The target was a bacterial acylphosphatase, with the sequence: METMHLLISGKVQGVFFRETSRRLAEKLHINGWIKNCADGKVEAVVTGDKSEVEQFIEFCKTGPERAFVEKVEVSKREKTDFKKFEVIRNH

The starting binder was a nanobody (VHH), numbered sequentially rather than by an antibody scheme: QLQLVESGGGLVQAGGSLRLSCTASGSTSKIGWFRQGPGKEREFVAVIVTSSGSTYYVDSVKGRFTISRDNAKNTLYLQMNSLKSEDTAVYYCAAKSLSVSPTLYWGKGTRVTVSS

In silico complex, binder last:
């Protein structure tokens, strides 16, 4: 189990990025959160098994069809357990 | 390695038009444009999804800019009409290769300056 922080740049808001990510996280048994940032980026923190987290990150590099992902910045975080994968709004 | 070469930038008066070109050295799954204005972060402008031909634009350019592609020449175009001073930027061609491990490739950029 490891925890990763992702900062996703490009055409990534208004393209079903967060909802598509939530569905993938459920399939991969990943918990954490994802949100839209005021600067137009998408931010996520994810905890899961290494191979599943790597699959999630690879998805984020492409995004859904309407997305045009410029960059995914990944950093390791102190292990944090989450109860669910949550889409955060108004933050 | 996918290489992207932009051209067509220049100086134009407000209300004018320019057409940017980007020639790609290989096949793409998505190809489009970003721009970076003075003192600003780079922003998305437009994209074509190669398989479907679907196009997407940032709201600020809808109705003024048209993205298109010539498959025979492997060349992307951005027709920019009704240019405004806020369109002043370095315009970058960007593309995703067809590979399963998508890497975003960038051109070196072409400068567009819109004067009043």

All structures and binding effects described here were predicted computationally, and none was measured.

The first variant carried L104K, replacing a binder leucine that lay against target Phe68 and Glu70. It ranked worse than the starting design, which remained the incumbent. No reliable binding pose emerged. Although lysine might in principle pair with Glu70, the loss of a nonpolar neighbour for the Phe68 ring may have mattered more.

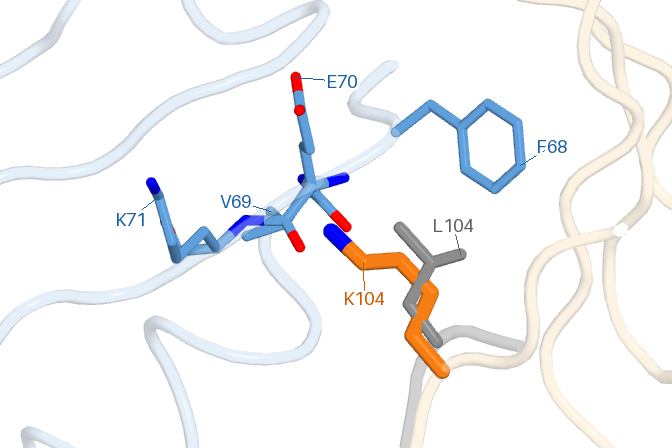
L104K laid onto the earlier design's pose, with the old side chain gray, the new one orange, and target Phe68, Val69, Glu70 and Lys71 blue. Dashes in these pictures mark polar contacts in a single prediction; the description keeps to bonds found in a majority of the models.

K96R changed a binder lysine that hydrogen-bonded to the backbone of target Lys61 and Val69. The mutation was predicted to be beneficial and was carried forward. Arg96 kept both backbone interactions, while binder Pro102 lost its packing against target Lys61. The broader guanidinium group, with its additional hydrogen-bond donors, may have spanned the backbone carbonyls with better geometry.

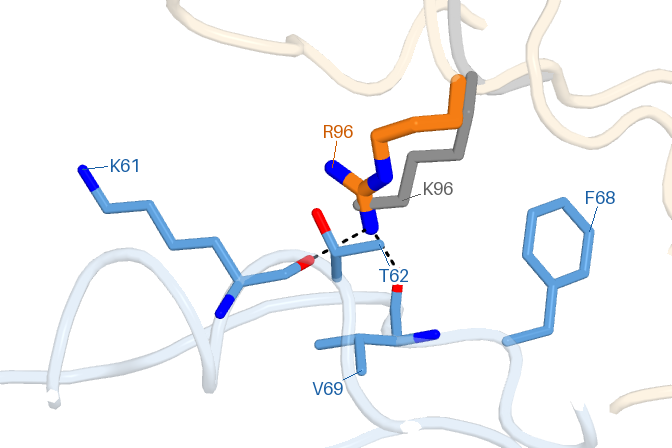
K96R beside target Lys61, Thr62, Phe68 and Val69.

The next variant combined V47N and P102N. Binder Val47 had rested on target Phe68, and binder Pro102 only grazed target Thr62. The pair was predicted to be neutral and was not retained. Asn47 still contacted Phe68, and Asn102 hydrogen-bonded to target Glu58 and lay against target Lys61, but binder Ala94 lost contact with Phe68. These gains and losses may have cancelled.

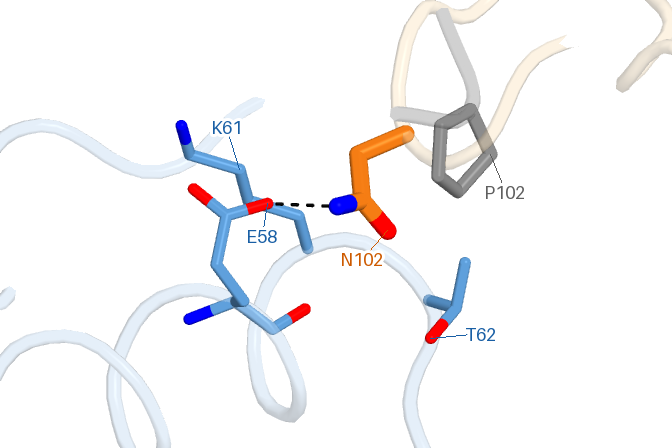
P102N with target Glu58, Lys61 and Thr62.

A95Y introduced a large aromatic side chain where the binder's alanine had made only marginal contact with target Phe68. The predicted effect was strongly negative, and the variant could not be placed on the target with confidence. Tyrosine may have been too bulky for this site, disturbing the strand that carries binder Ala94 and Arg96.

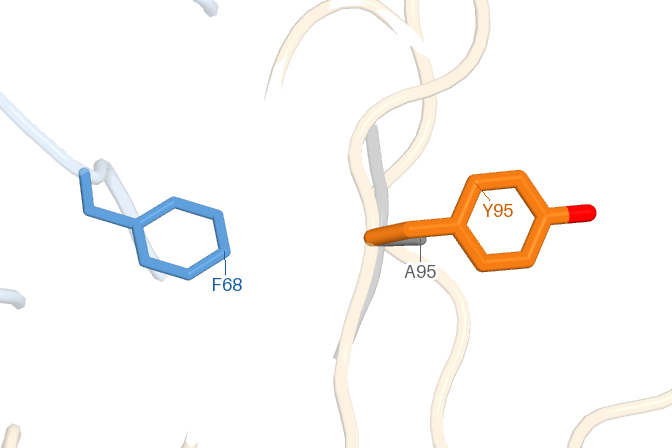
A95Y and target Phe68.

S52K and L104I were tested together. Binder Ser52 had scarcely reached target Glu65, whereas binder Leu104 contacted target Phe68 and Glu70. This variant was expected to be a weaker binder than the incumbent. Lys52 lay against Glu65 and formed a salt bridge with it, while Ile104 kept the Phe68 contact but lost Glu70. A poorer fit of the β-branched isoleucine could have outweighed the new charge pair, although neither mutation was isolated.

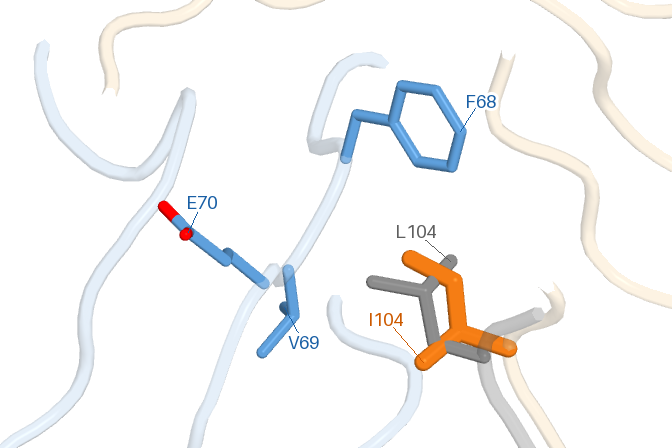
L104I next to target Phe68, Val69 and Glu70.

L104I was then paired with P102L, altering both the binder leucine on target Phe68 and Glu70 and the proline that brushed target Thr62. The combination ranked far worse than the incumbent and yielded no dependable model of the complex. A second setback involving Ile104 was consistent with a preference for leucine, but Leu102 may also have contributed.

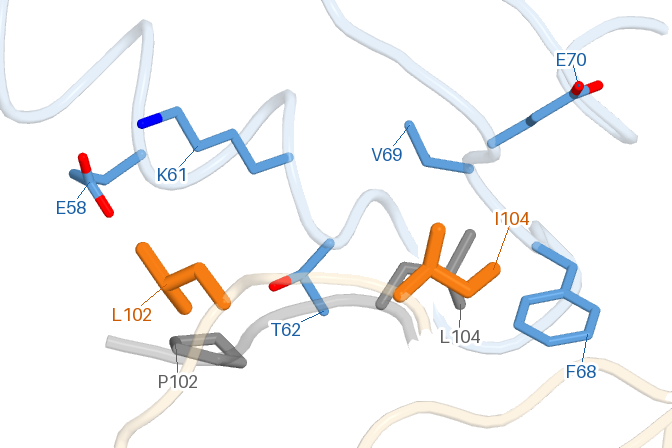
L104I and P102L with target Glu58, Lys61, Thr62, Phe68, Val69 and Glu70.

S52E and Y56E added two acidic side chains to the binder. Ser52 had made only glancing contact with target Glu65, while Tyr56 hydrogen-bonded to that residue and lay against target Arg66. The pair was predicted to be highly beneficial, and both mutations joined K96R in the incumbent. Glu56 formed a salt bridge with Arg66 and contacted target Lys11, whereas Glu52 sat against Glu65 despite their like charges. Elsewhere, binder Glu41 gained a salt bridge with target Lys41, binder Ser51 hydrogen-bonded to Glu65, and binder Pro102 returned to target Lys61. Matching Glu56 to a basic patch was a plausible source of the gain, though the result belonged to the two mutations jointly.

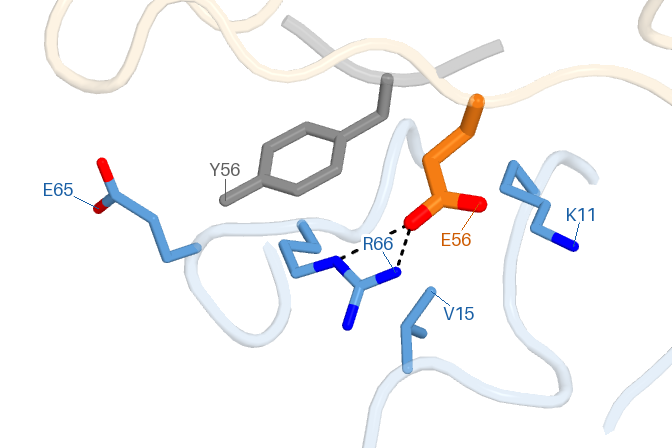
Y56E among target Lys11, Val15, Glu65 and Arg66.

V49A shortened a binder valine that leaned on target Glu65. It was predicted to be harmful. Ala49 made no persistent contact with the target, binder Ser51 and Glu52 lost their respective hydrogen bond and packing with Glu65, and binder Lys30 lost its hydrogen bond to the backbone of target Pro64. The valine's bulk probably helped seat this target loop against several binder residues at once.

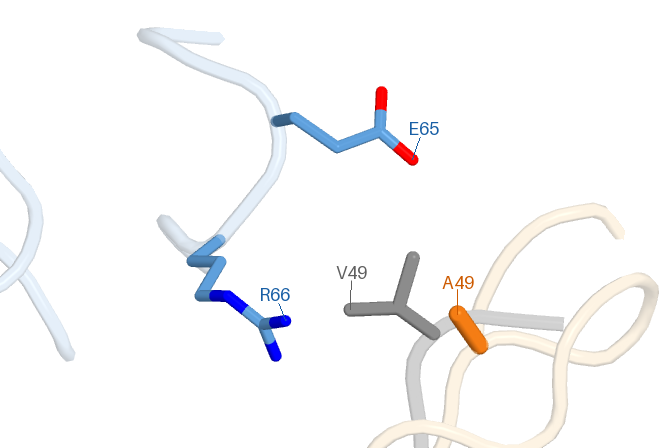
V49A near target Glu65 and Arg66.

A95E and R96L changed adjacent binder residues: the alanine at the fringe of target Phe68, and the arginine bonded to the backbone of target Lys61 and Val69. The variant ranked far worse than the incumbent. Glu95 found no stable partner on the target, and Leu96 merely skimmed target Thr62. Packing was also lost between binder Glu52 and target Glu65, and between binder Ala94 and Phe68. A leucine side chain cannot donate hydrogen bonds, which likely explained part of the penalty, although a charge at position 95 could have added to it.

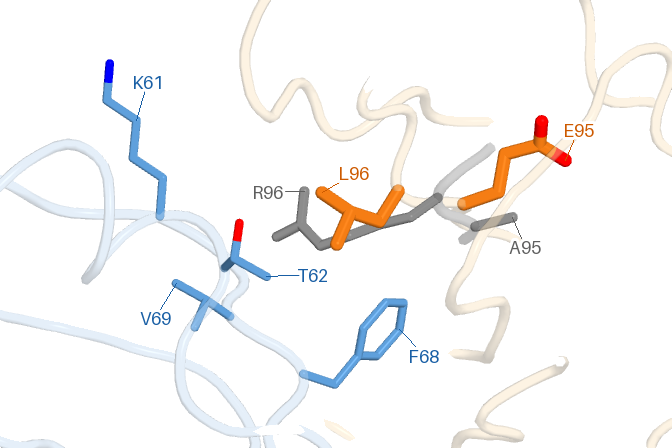
R96L and A95E with target Lys61, Thr62, Phe68 and Val69.

E52T removed the binder carboxylate that had pressed against the similarly charged target Glu65. The mutation was predicted to be harmless but offered no advantage, so Glu52 stayed. Thr52 hardly contacted Glu65, and binder Ser51 lost its hydrogen bond there, while binder Lys30 and Glu56 gained packing against target Glu65 and Arg66, respectively. Glutamate thus appeared dispensable at position 52, pointing indirectly to Y56E as the more useful half of the earlier pair.

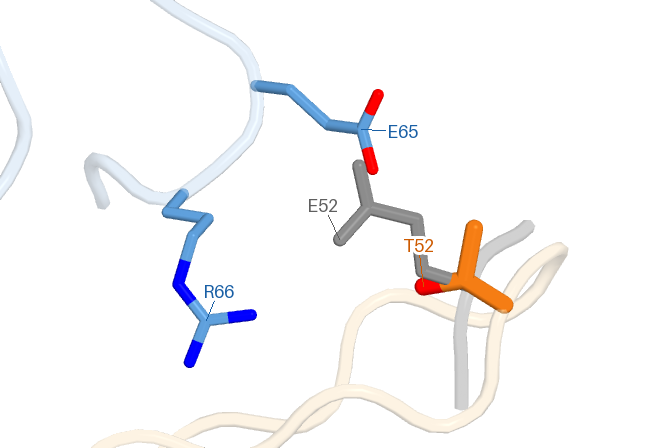
E52T beside target Glu65 and Arg66.

The following variant carried E56W and P102D. Binder Glu56 had contacted target Lys11 and paired with target Arg66, and binder Pro102 had rested on target Lys61. The mutations were predicted to be strongly deleterious. Trp56 lay against Arg66 without a salt bridge, and Asp102 brought a negative charge close to target Glu58. Binder Val49 and Glu52 also lost their packing with target Glu65, as did binder Ala94 with target Phe68. Poorer charge matching at either mutated site could have been responsible.

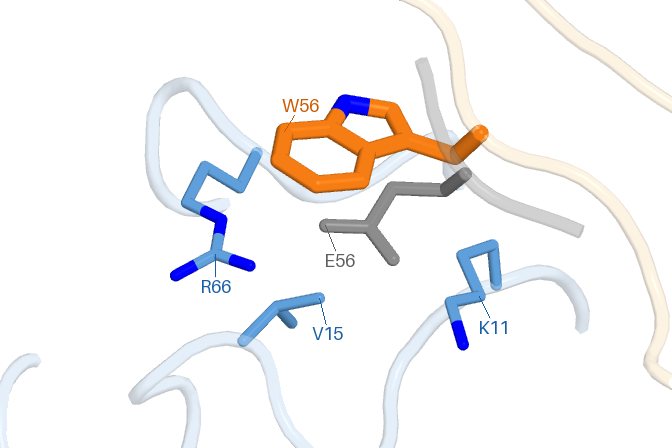
E56W with target Lys11, Val15 and Arg66.

K30Q and R96M replaced two basic binder residues. Lys30 had hydrogen-bonded to the backbone of target Pro64, Glu65 and Ala67 and touched target Phe68, while Arg96 bonded to the backbone of target Lys61 and Val69. The variant was expected to be a much weaker binder, and its position on the target was uncertain. Neutral side chains probably could not reproduce the way these cationic groups each gathered several carbonyls, but their separate contributions were unresolved.

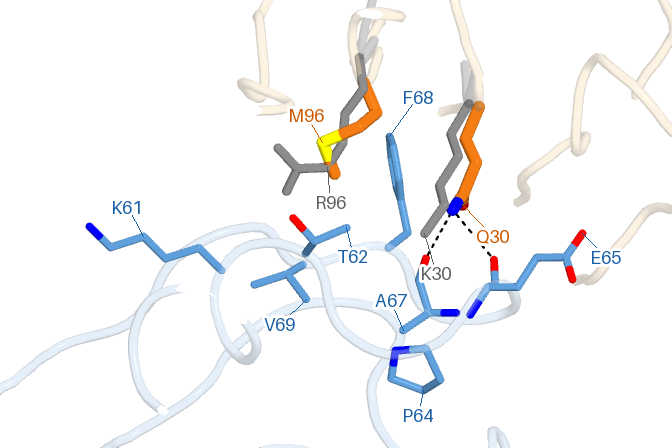
K30Q and R96M with target Lys61, Thr62, Pro64, Glu65, Ala67, Phe68 and Val69.

V47L and S51R enlarged the binder valine on target Phe68 and the binder serine that hydrogen-bonded to target Glu65. The predicted effect was strongly negative. Leu47 still met Phe68, Arg51 had no lasting target contact, and binder Lys30 gained packing against Glu65. These contacts did not explain so large a penalty, since the Ser51 hydrogen bond had also disappeared in the neutral E52T variant.

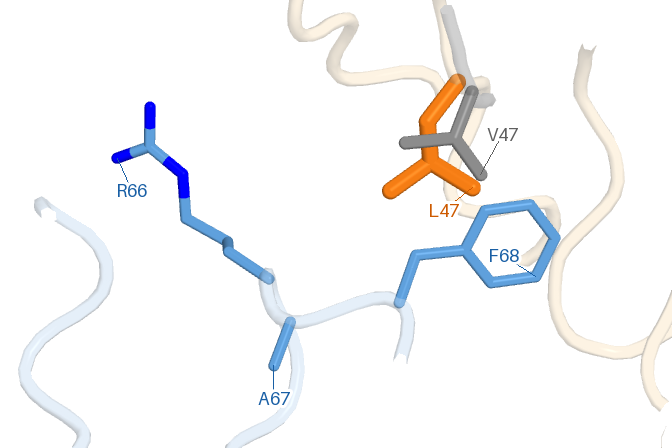
V47L near target Arg66, Ala67 and Phe68.

S51T and P102G altered the same binder serine, bonded to target Glu65, and the binder proline lying on target Lys61. Together they were predicted to be neutral, leaving the incumbent unchanged. Thr51 preserved the hydrogen bond, Gly102 only brushed target Thr62, and binder Lys30 gained packing against Glu65. Threonine's hydroxyl apparently substituted for serine's, and the proline contact seemed to contribute little.

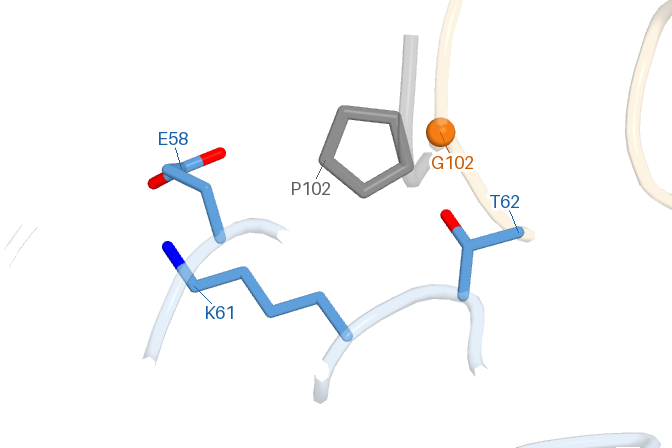
P102G beside target Glu58, Lys61 and Thr62.

V47M and A94V added bulk to two binder residues that both touched target Phe68. The variant ranked worse than the incumbent. Both new side chains kept that contact, Met47 also reached target Arg66, and binder Phe34 gained contact with target Gly10, but binder Glu56 lost its packing against target Lys11. The larger residues may have shifted an already close fit around Phe68, so that additional contacts brought no net benefit.

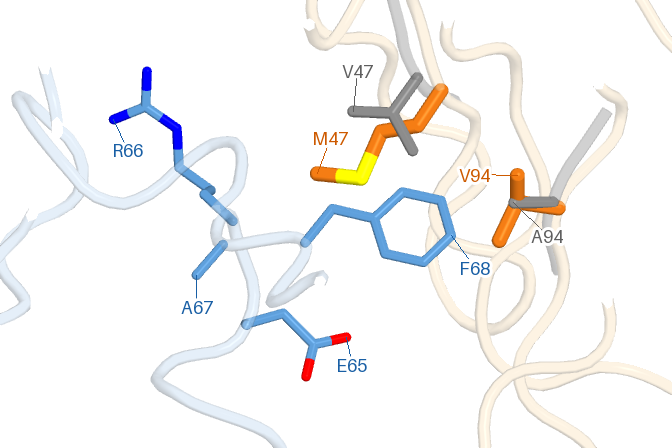
V47M and A94V with target Glu65, Arg66, Ala67 and Phe68.

K30W was combined with A95I. Binder Lys30 had engaged the backbone of target Pro64, Glu65 and Ala67 and lain against target Phe68, which binder Ala95 only just reached. The pair was predicted to be very harmful, and no trustworthy pose was obtained. Tryptophan probably could not replace the lysine's hydrogen-bond network, and isoleucine may have crowded position 95.

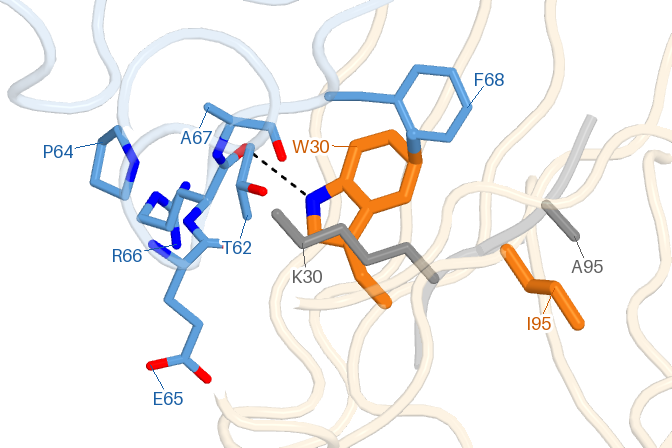
K30W and A95I with target Thr62, Pro64, Glu65, Arg66, Ala67 and Phe68.

L104H put an imidazole in place of the binder leucine that contacted target Phe68 and Glu70. It was predicted to be strongly deleterious, and the complex could not be modelled confidently. Together with the lysine and isoleucine variants, this suggested that the site depended on both the nonpolar character and the shape of leucine.

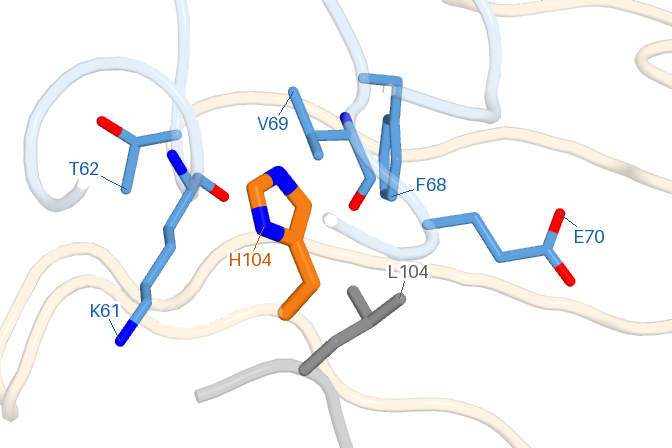
L104H among target Lys61, Thr62, Phe68, Val69 and Glu70.

The best design overall carried K96R, S52E and Y56E. It ranked far better than the starting nanobody and had a confidently predicted interface. Its sequence was: QLQLVESGGGLVQAGGSLRLSCTASGSTSKIGWFRQGPGKEREFVAVIVTSEGSTEYVDSVKGRFTISRDNAKNTLYLQMNSLKSEDTAVYYCAARSLSVSPTLYWGKGTRVTVSS

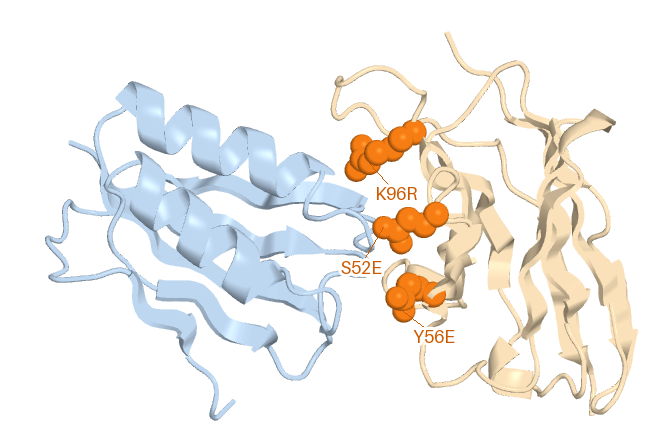
The whole final complex, with the target pale blue, the binder pale orange, and the side chains changed by K96R, S52E and Y56E as orange spheres.

Overall, the predictions favored a binder that enclosed target Phe68 and hydrogen-bonded to the backbone around it. Binder Phe34, Phe44, Val47, Ala94 and Leu104 supplied the nonpolar enclosure, with leucine preferred at 104. Long, cationic donors suited binder positions 30 and 96: lysine at 30 for target Pro64, Glu65 and Ala67, and arginine over lysine at 96 for target Lys61 and Val69. Binder Val49 supported the loop at target Glu65. Around this core, the models favored complementary charges, with binder Glu56 at target Arg66 and Lys11, binder Glu41 at target Lys41, and binder Arg42 at target Glu70, which binder Trp106 also contacted.

Modest changes appeared tolerable, including threonine at binder position 51 or 52 and asparagine or glycine at 102. The predictions disfavored lysine or histidine at 104, a bulky residue at 95, and shortening Val49. On the less direct evidence of paired mutations, they also argued against removing the cationic donors at 30 and 96, enlarging the residues around target Phe68, or giving up the acid at 56 while placing another near target Glu58.